Researcher: The target is a VCBS repeat-containing protein from a Chitinophagaceae bacterium, possibly just one domain of it: MIDARLNNNRVKGFSEQRLPESMYELFDFVDDNKQVKQLGRGDYYLIGKRYKISDNTIGLLMFGSDDKISTSSQLFVWDIKAGKIVQTVYLAASYGDEEGFSNAISYLEDVNGDKKMDIVNITCSSDYSSKKKYQVASTIYVFNGQRFIATKQKADLKKYPAQCK

The starting design is an 86-residue minibinder: MESEEKKKKRQEKKRKLLYKMLKVLEDEESEPIEELKEFLREMLKSDIDSKAEELKVKFVTLLSSGMPEEVMEKIYKLFKKMVKID

Computed backbone of the complex, before any changes:
Amino acid sequence: MIDARLNNNRVKGFSEQRLPESMYELFDFVDDNKQVKQLGRGDYYLIGKRYKISDNTIGLLMFGSDDKISTSSQLFVWDIKAGKIVQTVYLAASYGDEEGFSNAISYLEDVNGDKKMDIVNITCSSDYSSKKKYQVASTIYVFNGQRFIATKQKADLKKYPAQCK
Amino acid sequence: MESEEKKKKRQEKKRKLLYKMLKVLEDEESEPIEELKEFLREMLKSDIDSKAEELKVKFVTLLSSGMPEEVMEKIYKLFKKMVKID
Repeated sequence: MIDARLNNNRVKGFSEQRLPESMYELFDFVDDNKQVKQLGRGDYYLIGKRYKISDNTIGLLMFGSDDKISTSSQLFVWDIKAGKIVQTVYLAASYGDEEGFSNAISYLEDVNGDKKMDIVNITCSSDYSSKKKYQVASTIYVFNGQRFIATKQKADLKKYPAQCK
Repeated sequence: MESEEKKKKRQEKKRKLLYKMLKVLEDEESEPIEELKEFLREMLKSDIDSKAEELKVKFVTLLSSGMPEEVMEKIYKLFKKMVKID
């Protein structure tokens, strides 16, 4: 399970030391919309686990914090031979204020039997003014050989429970 | 077109930087670091330019290895120098 919630000021599964700002440029890339993406200055980032996605593709986890307002964990998908990032996938996020909260987590495993890593993303949210408890949404991403693509398939929440608290 | 002598001089500068990277890593032992060392040795035996982009990814994967920051910064500086030669 991939998370972005702080527990005793720590994020499980990530480095204790911050990524130096001198290395932020390693994560510059141009997305599919031709937009330049860069790590934000003033934020801090922690490197997590690496994943072999295919023979020419790896994923690298990165935790990011926006000065205590929100936290996220992203998967940076790298084309090995081209030496570039082809995609980022939000795996986890935590945000809350006086009006409500939103918490997303992910499970990284093969869910369709193709022996390739898939992503099961689950979001739990609540509007504190609503009488409803919370809403749970799920997205399953599958790797198509180049990038992760969202499917219409819903997750089995008994197997992949949400984290609503 | 650049001359063959100019091209050879640039390749030799890149080889020297690759040797320096191996030297910085010589006392470091972990599976990701040993993988990088082996990749650097293969670059020295082959066409450096054909593997230069892949080296970037090998370096990035080391960020998860827990390597000391001082070693990481030394390797990163050498990598940046090599990229600028072209």

Where does it sit?

Modeller: On a site that combines the target's helical residues M23, E25, L26 and F27 with strand residues I47, R50, I58 and W78 and nearby loops. Every structure and binding change here is a computed prediction, with no laboratory measurement behind it.

Researcher: The first round makes E35->H and E54->A in the binder. E35, in helix 2, forms a salt bridge with target R50, and E54, in helix 3, rests against target I80. Would binding suffer?

Modeller: Yes, it is predicted to suffer. H35 loses the bridge and A54 only grazes I80, while binder S64 and S65 gain hydrogen bonds to R50. Reduced packing at 54 may contribute, but this round cannot separate the mutations.

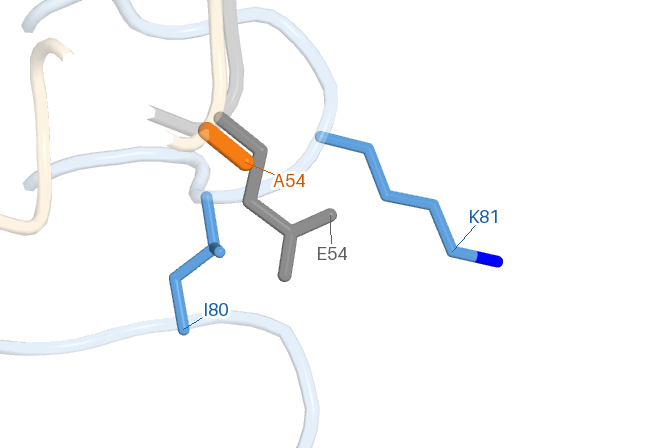
Binder E54->A beside target I80 and K81, with the old side chain gray, the new one orange and target residues blue. In every panel, a dashed line is a polar contact in that particular model; some don't hold up in repeat predictions, and the text doesn't count them.

Researcher: Binder E53 lies against target A82, and E54 against target I80. Does E53->Q with E54->N help or hurt?

Modeller: It hurts predicted binding. Q53 only brushes target G83, and N54 hardly reaches target I80 and K81. Both mutations remove a negative charge near that lysine, so weaker attraction or looser packing could be responsible.

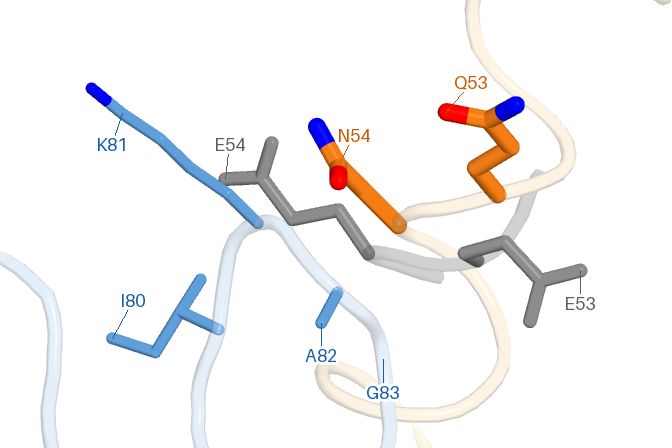
Binder E53->Q and E54->N beside target I80, K81, A82 and G83.

Researcher: D86, the binder's last residue, has no stable contact with the target. If I introduce D86->Q, does binding go down?

Modeller: No, it holds steady in the prediction. Q86 makes no lasting contact either, which probably explains why removing the side chain's charge matters little.

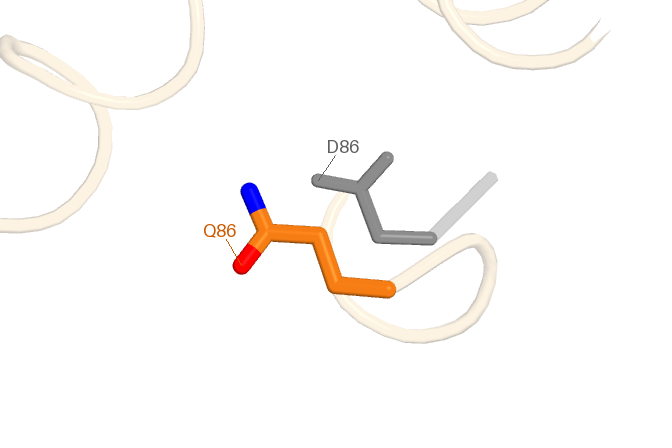
Binder D86->Q, with no target residue close enough to draw.

Researcher: Take E35->A alone, at the binder residue that bridges to target R50. Does it give the target a stronger partner than the working design?

Modeller: No, an equivalent one, as modelled. The salt bridge disappears, and R50 hydrogen-bonds to binder S64 instead of T61. The bridge appears dispensable, which suggests that the first round's loss comes from the histidine, the alanine at 54, or both.

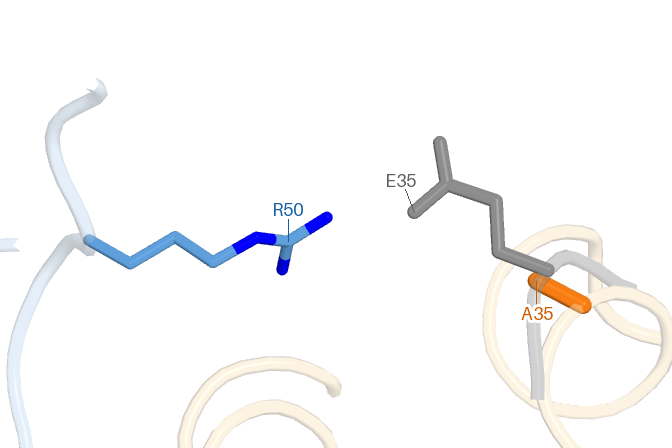
Binder E35->A beside target R50.

Researcher: Binder L63, in helix 3, touches target F27 and I47, while E69, in helix 4, touches target P20. What happens to binding with L63->M and E69->Y?

Modeller: Predicted binding is roughly unchanged. M63 meets target L19, M23 and I47, and Y69 lies along the target loop from Q17 to P20. Binder F59 leaves target L26. Gains and losses may cancel, but wider coverage of the loop brings no net benefit here.

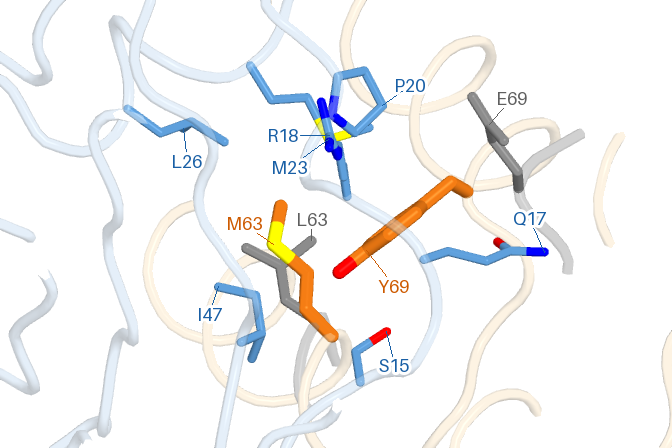
Binder L63->M and E69->Y among target residues including Q17, R18, P20, M23 and I47.

Researcher: Binder F59, in helix 3, leans on target L26. If F59->M were made, would binding suffer?

Modeller: No, it is expected to hold steady. M59 has no consistent contact, but binder L63 reaches target M23 and binder E73 engages target P20 and S22. Either these compensate, or the aromatic ring contributes little.

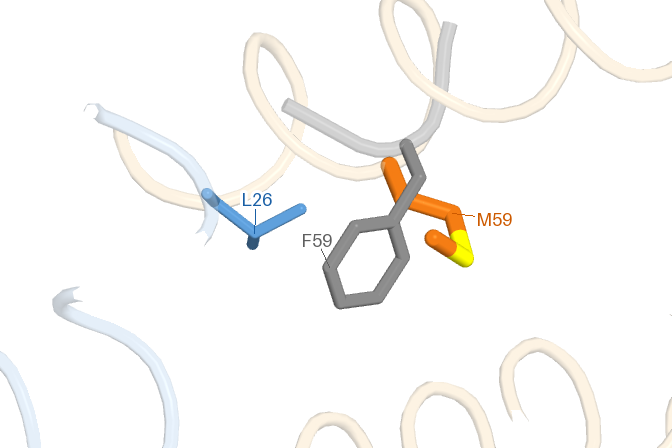
Binder F59->M beside target L26.

Researcher: On the same helix, T61 hydrogen-bonds to target R50 and sits against both R50 and I58. Does T61->Q help or hurt?

Modeller: Neither, by the prediction. Q61 keeps the packing without the hydrogen bond, so that bond seems unnecessary. The starting sequence is still the working design.

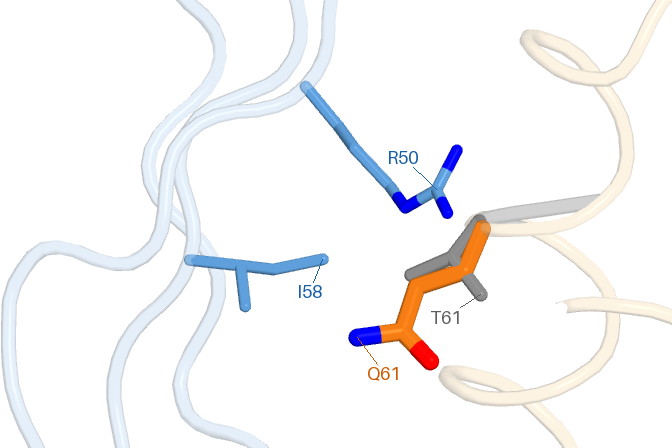
Binder T61->Q beside target R50 and I58.

Researcher: Binder E69 touches only target P20. So if I introduce E69->N, does binding go down?

Modeller: No, predicted binding goes up, and this becomes the working design. N69 keeps P20, nestles against target Q17, and hydrogen-bonds to Q17 and the backbone of target R18. The backbone of binder M67 also bonds to Q17, and binder S64 to target R50. Unlike glutamate, asparagine has a side chain that both donates and accepts hydrogen bonds, which probably suits this loop's available polar groups.

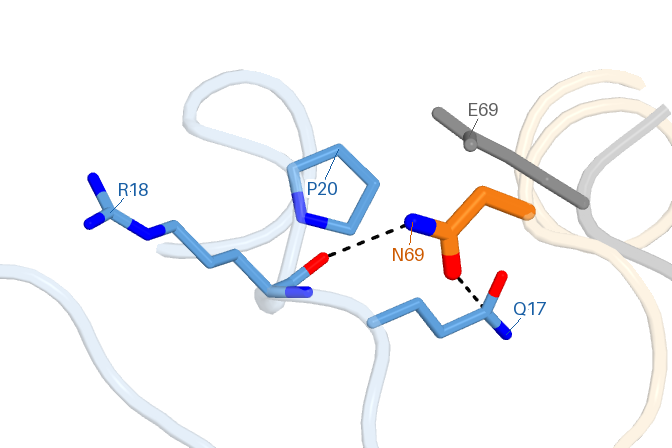
Binder E69->N beside target Q17, R18 and P20.

Researcher: Now binder loop residue P68 grazes target Q17, while E73, in helix 4, contacts target P20 and M23 and hydrogen-bonds to S22. Do P68->A and E73->Y give the target a stronger partner?

Modeller: No, a weaker one is predicted. A68 has no stable contact, and Y73 keeps the packing but loses the S22 bond. Binder M67 and S64 lose their hydrogen bonds too. The cost could lie in these missing polar contacts or in a loop loosened by removing proline.

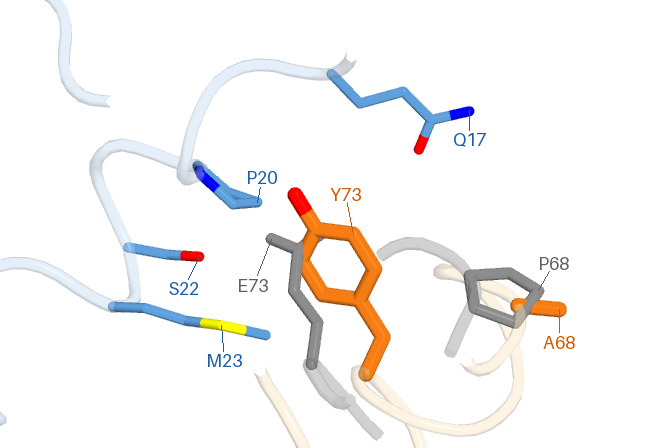
Binder P68->A and E73->Y beside target Q17, P20, S22 and M23.

Researcher: Binder M67 bonds to target Q17 through its backbone, M72 rests on target M23, and E73 engages target P20, S22 and M23. What happens if we go with M67->Y, M72->Y and E73->Y?

Modeller: Computed binding gets weaker. Y67 loses Q17, Y72 only skims M23, and Y73 again packs without bonding to S22. The bulky rings may fit this surface poorly. E73->Y is shared with the previous round, but neither round isolates it.

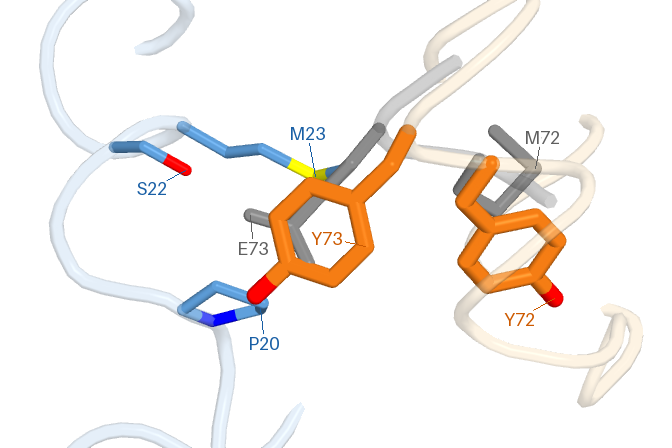
Binder M72->Y and E73->Y beside target P20, S22 and M23.

Researcher: Consider N69->H, M72->K and E73->G in binder helix 4. N69 holds target Q17, R18 and P20, M72 meets target M23, and E73 spans target P20, S22 and M23. Would binding suffer?

Modeller: Yes, the prediction says it would. H69 preserves the asparagine's contacts, but K72 and G73 scarcely reach M23, and the S22 bond is gone. That points tentatively to 72 and 73: lysine brings charge beside a hydrophobic residue, while glycine removes a side chain and can destabilize a helix.

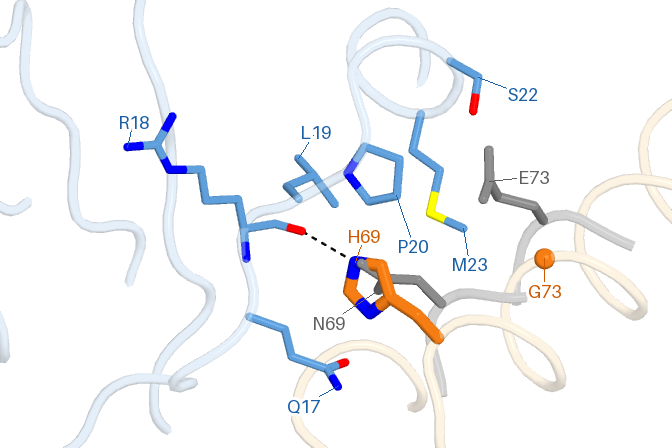
Binder N69->H and E73->G beside target Q17, R18, L19, P20, S22 and M23.

Researcher: In the working design, L63 sits among target L19, M23, F27 and I47. Does L63->M alone help or hurt?

Modeller: Neither, as modelled, so leucine stays. M63 gives up L19 but keeps the others. This hydrophobic patch seems to accept either nonpolar side chain, since they are similar in size.

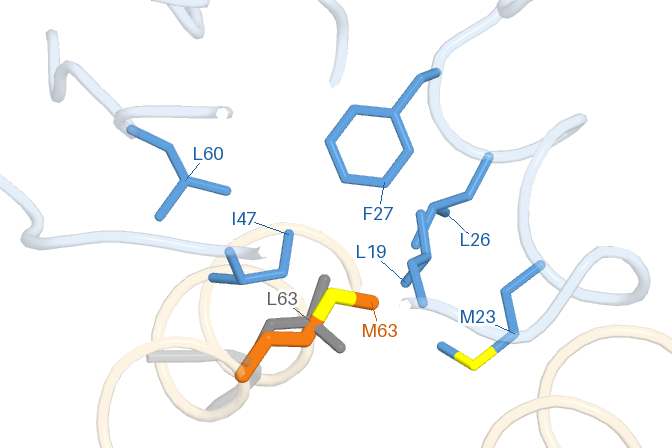
Binder L63->M among target L19, M23, L26, F27, I47 and L60.

Researcher: Binder Y76, in helix 4, lies across target M23, E25 and L26 and hydrogen-bonds to E25. If I introduce Y76->K, does binding go down?

Modeller: Yes, it drops in the prediction. K76 makes a salt bridge with E25 and bonds to the backbone of target S22. It still touches M23, but both it and binder K56 lose L26. The new polar contacts apparently cannot replace the ring's coverage of hydrophobic surface.

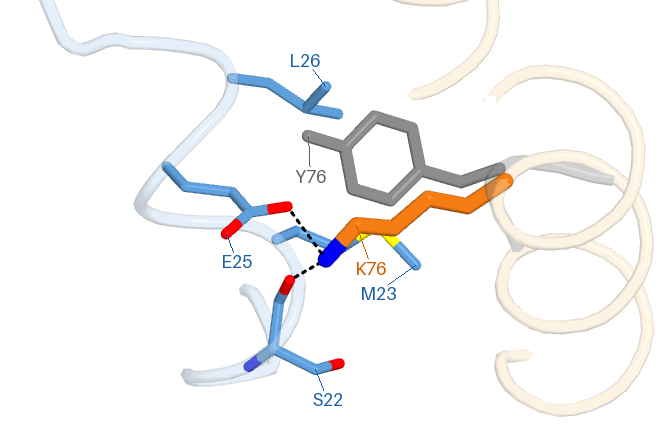
Binder Y76->K beside target S22, M23, E25 and L26.

Researcher: In binder helix 3, E53 now skims the target loop from I80 to G83, V57 fits against target I58, I80 and G83, and S64 bonds to target R50. Do E53->T, V57->A and S64->G make a stronger partner?

Modeller: No, a far weaker one is predicted. T53 gains a hydrogen bond to the backbone of target K81, but A57 retains only I80, and G64 loses R50, just brushing target I47 and G48. A gap left by valine, the missing serine bond and glycine's flexibility are all plausible causes, and none is isolated.

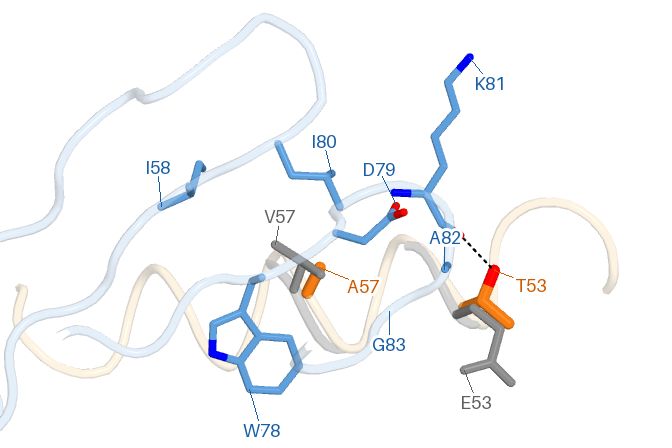
Binder V57->A and E53->T beside target I58 and W78 through G83.

Researcher: Binder P32, in helix 2, grazes target R50, and E53 skims target I80 through G83. Binder T61 rests on R50 and bonds to it through its own backbone. What happens with P32->I, E53->G and T61->Q?

Modeller: Predicted binding improves, and all three enter the working design. I32 and G53 remain marginal contacts, while Q61 keeps R50, loses the backbone bond and adds target I58. The contacts do not clearly explain the gain, especially as T61->Q alone is neutral in the starting design.

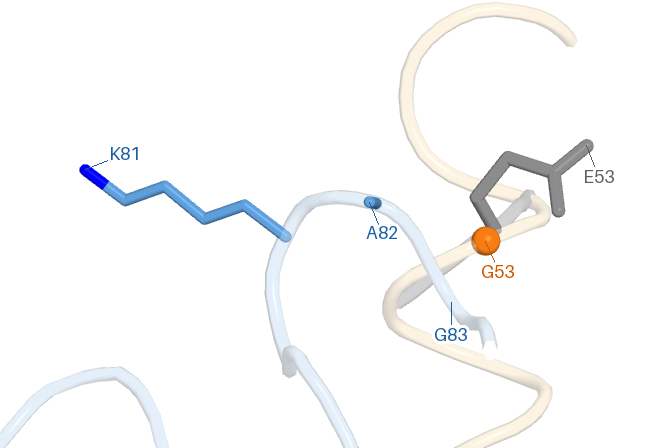
Binder E53->G beside target K81, A82 and G83.

Researcher: Binder I32 hardly reaches target R50, and M72 rests on target M23. If I32->L and M72->L were made, would binding suffer?

Modeller: No, it is actually predicted to improve, and both are carried forward. L32 settles against R50, whereas L72 only brushes target Q17 and M23. Binder N69 adds a bond from its backbone to Q17, though binder L63 loses target L19 and M23. Leucine's shape may suit the arginine better, or L72 may let helix 4 settle against the loop. Neither mutation can be credited alone.

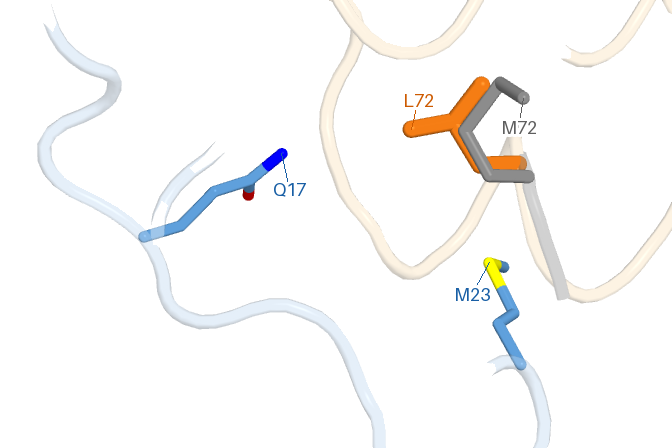
Binder M72->L beside target Q17 and M23.

Researcher: Binder S64 hydrogen-bonds to target R50, and N69 bonds to target Q17 and R18 while touching P20. Does S64->A with N69->E help or hurt?

Modeller: It hurts in the model, so neither is kept. A64 trades the R50 bond for contact with target I47. E69 retains only P20, and binder M67 loses its bond to Q17. This mirrors the earlier gain from asparagine, so the lost loop bonds probably matter, though S64->A may contribute.

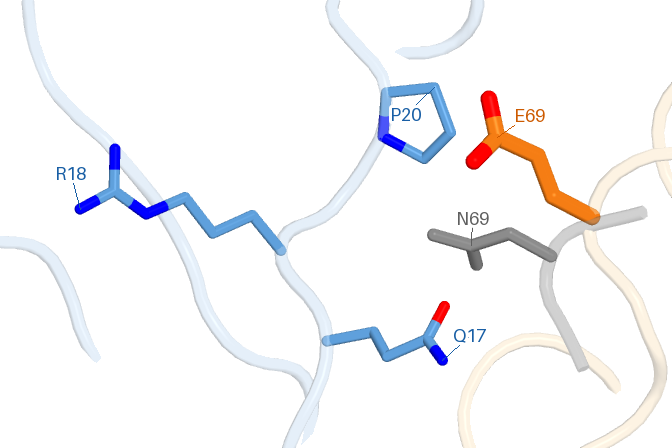
Binder N69->E beside target Q17, R18 and P20.

Researcher: Which design comes out best overall?

Modeller: The one carrying P32->L, E53->G, T61->Q, E69->N and M72->L. It is predicted to bind far better than the start, with a confidently modelled interface. Its sequence is: MESEEKKKKRQEKKRKLLYKMLKVLEDEESELIEELKEFLREMLKSDIDSKAGELKVKFVQLLSSGMPNEVLEKIYKLFKKMVKID

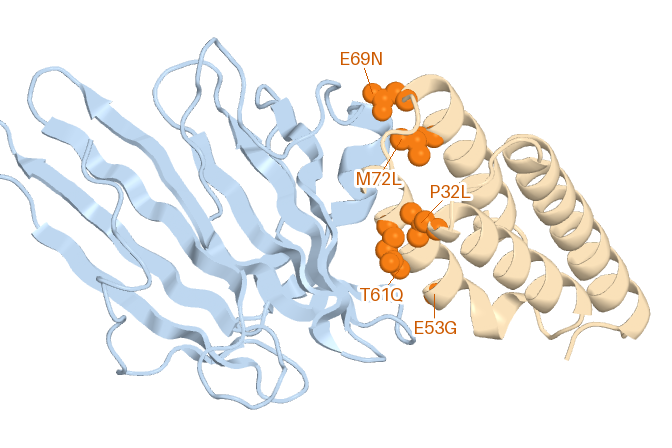
The final complex, with the target pale blue, the binder pale orange and side chains that differ from the start as orange spheres.

Researcher: So what does this target want from a binder?

Modeller: The predictions favor a hydrophobic center with hydrogen bonds around it. On binder helix 3, V57, F59, V60 and L63 cover target M23, L26, F27, I47, I58, W78 and I80, with methionine tolerated at 59 or 63. Target R50 is met by packing from binder L32 and Q61 and a hydrogen bond from S64, and appears not to need a salt bridge.

On helix 4, the clearest preferences are asparagine at 69, bonding to target Q17 and the R18 backbone, and tyrosine over lysine at 76, covering target M23 and L26. Binder E73 and K80 add polar contacts to target S22 and E25, respectively.

The predictions argue against glutamate at 69 and lysine at 76. With less certainty, because the mutations come in groups, they also disfavor shortening binder E54 or V57, removing the hydroxyl at 64, placing tyrosine or lysine at 72, and replacing E73 with tyrosine or glycine.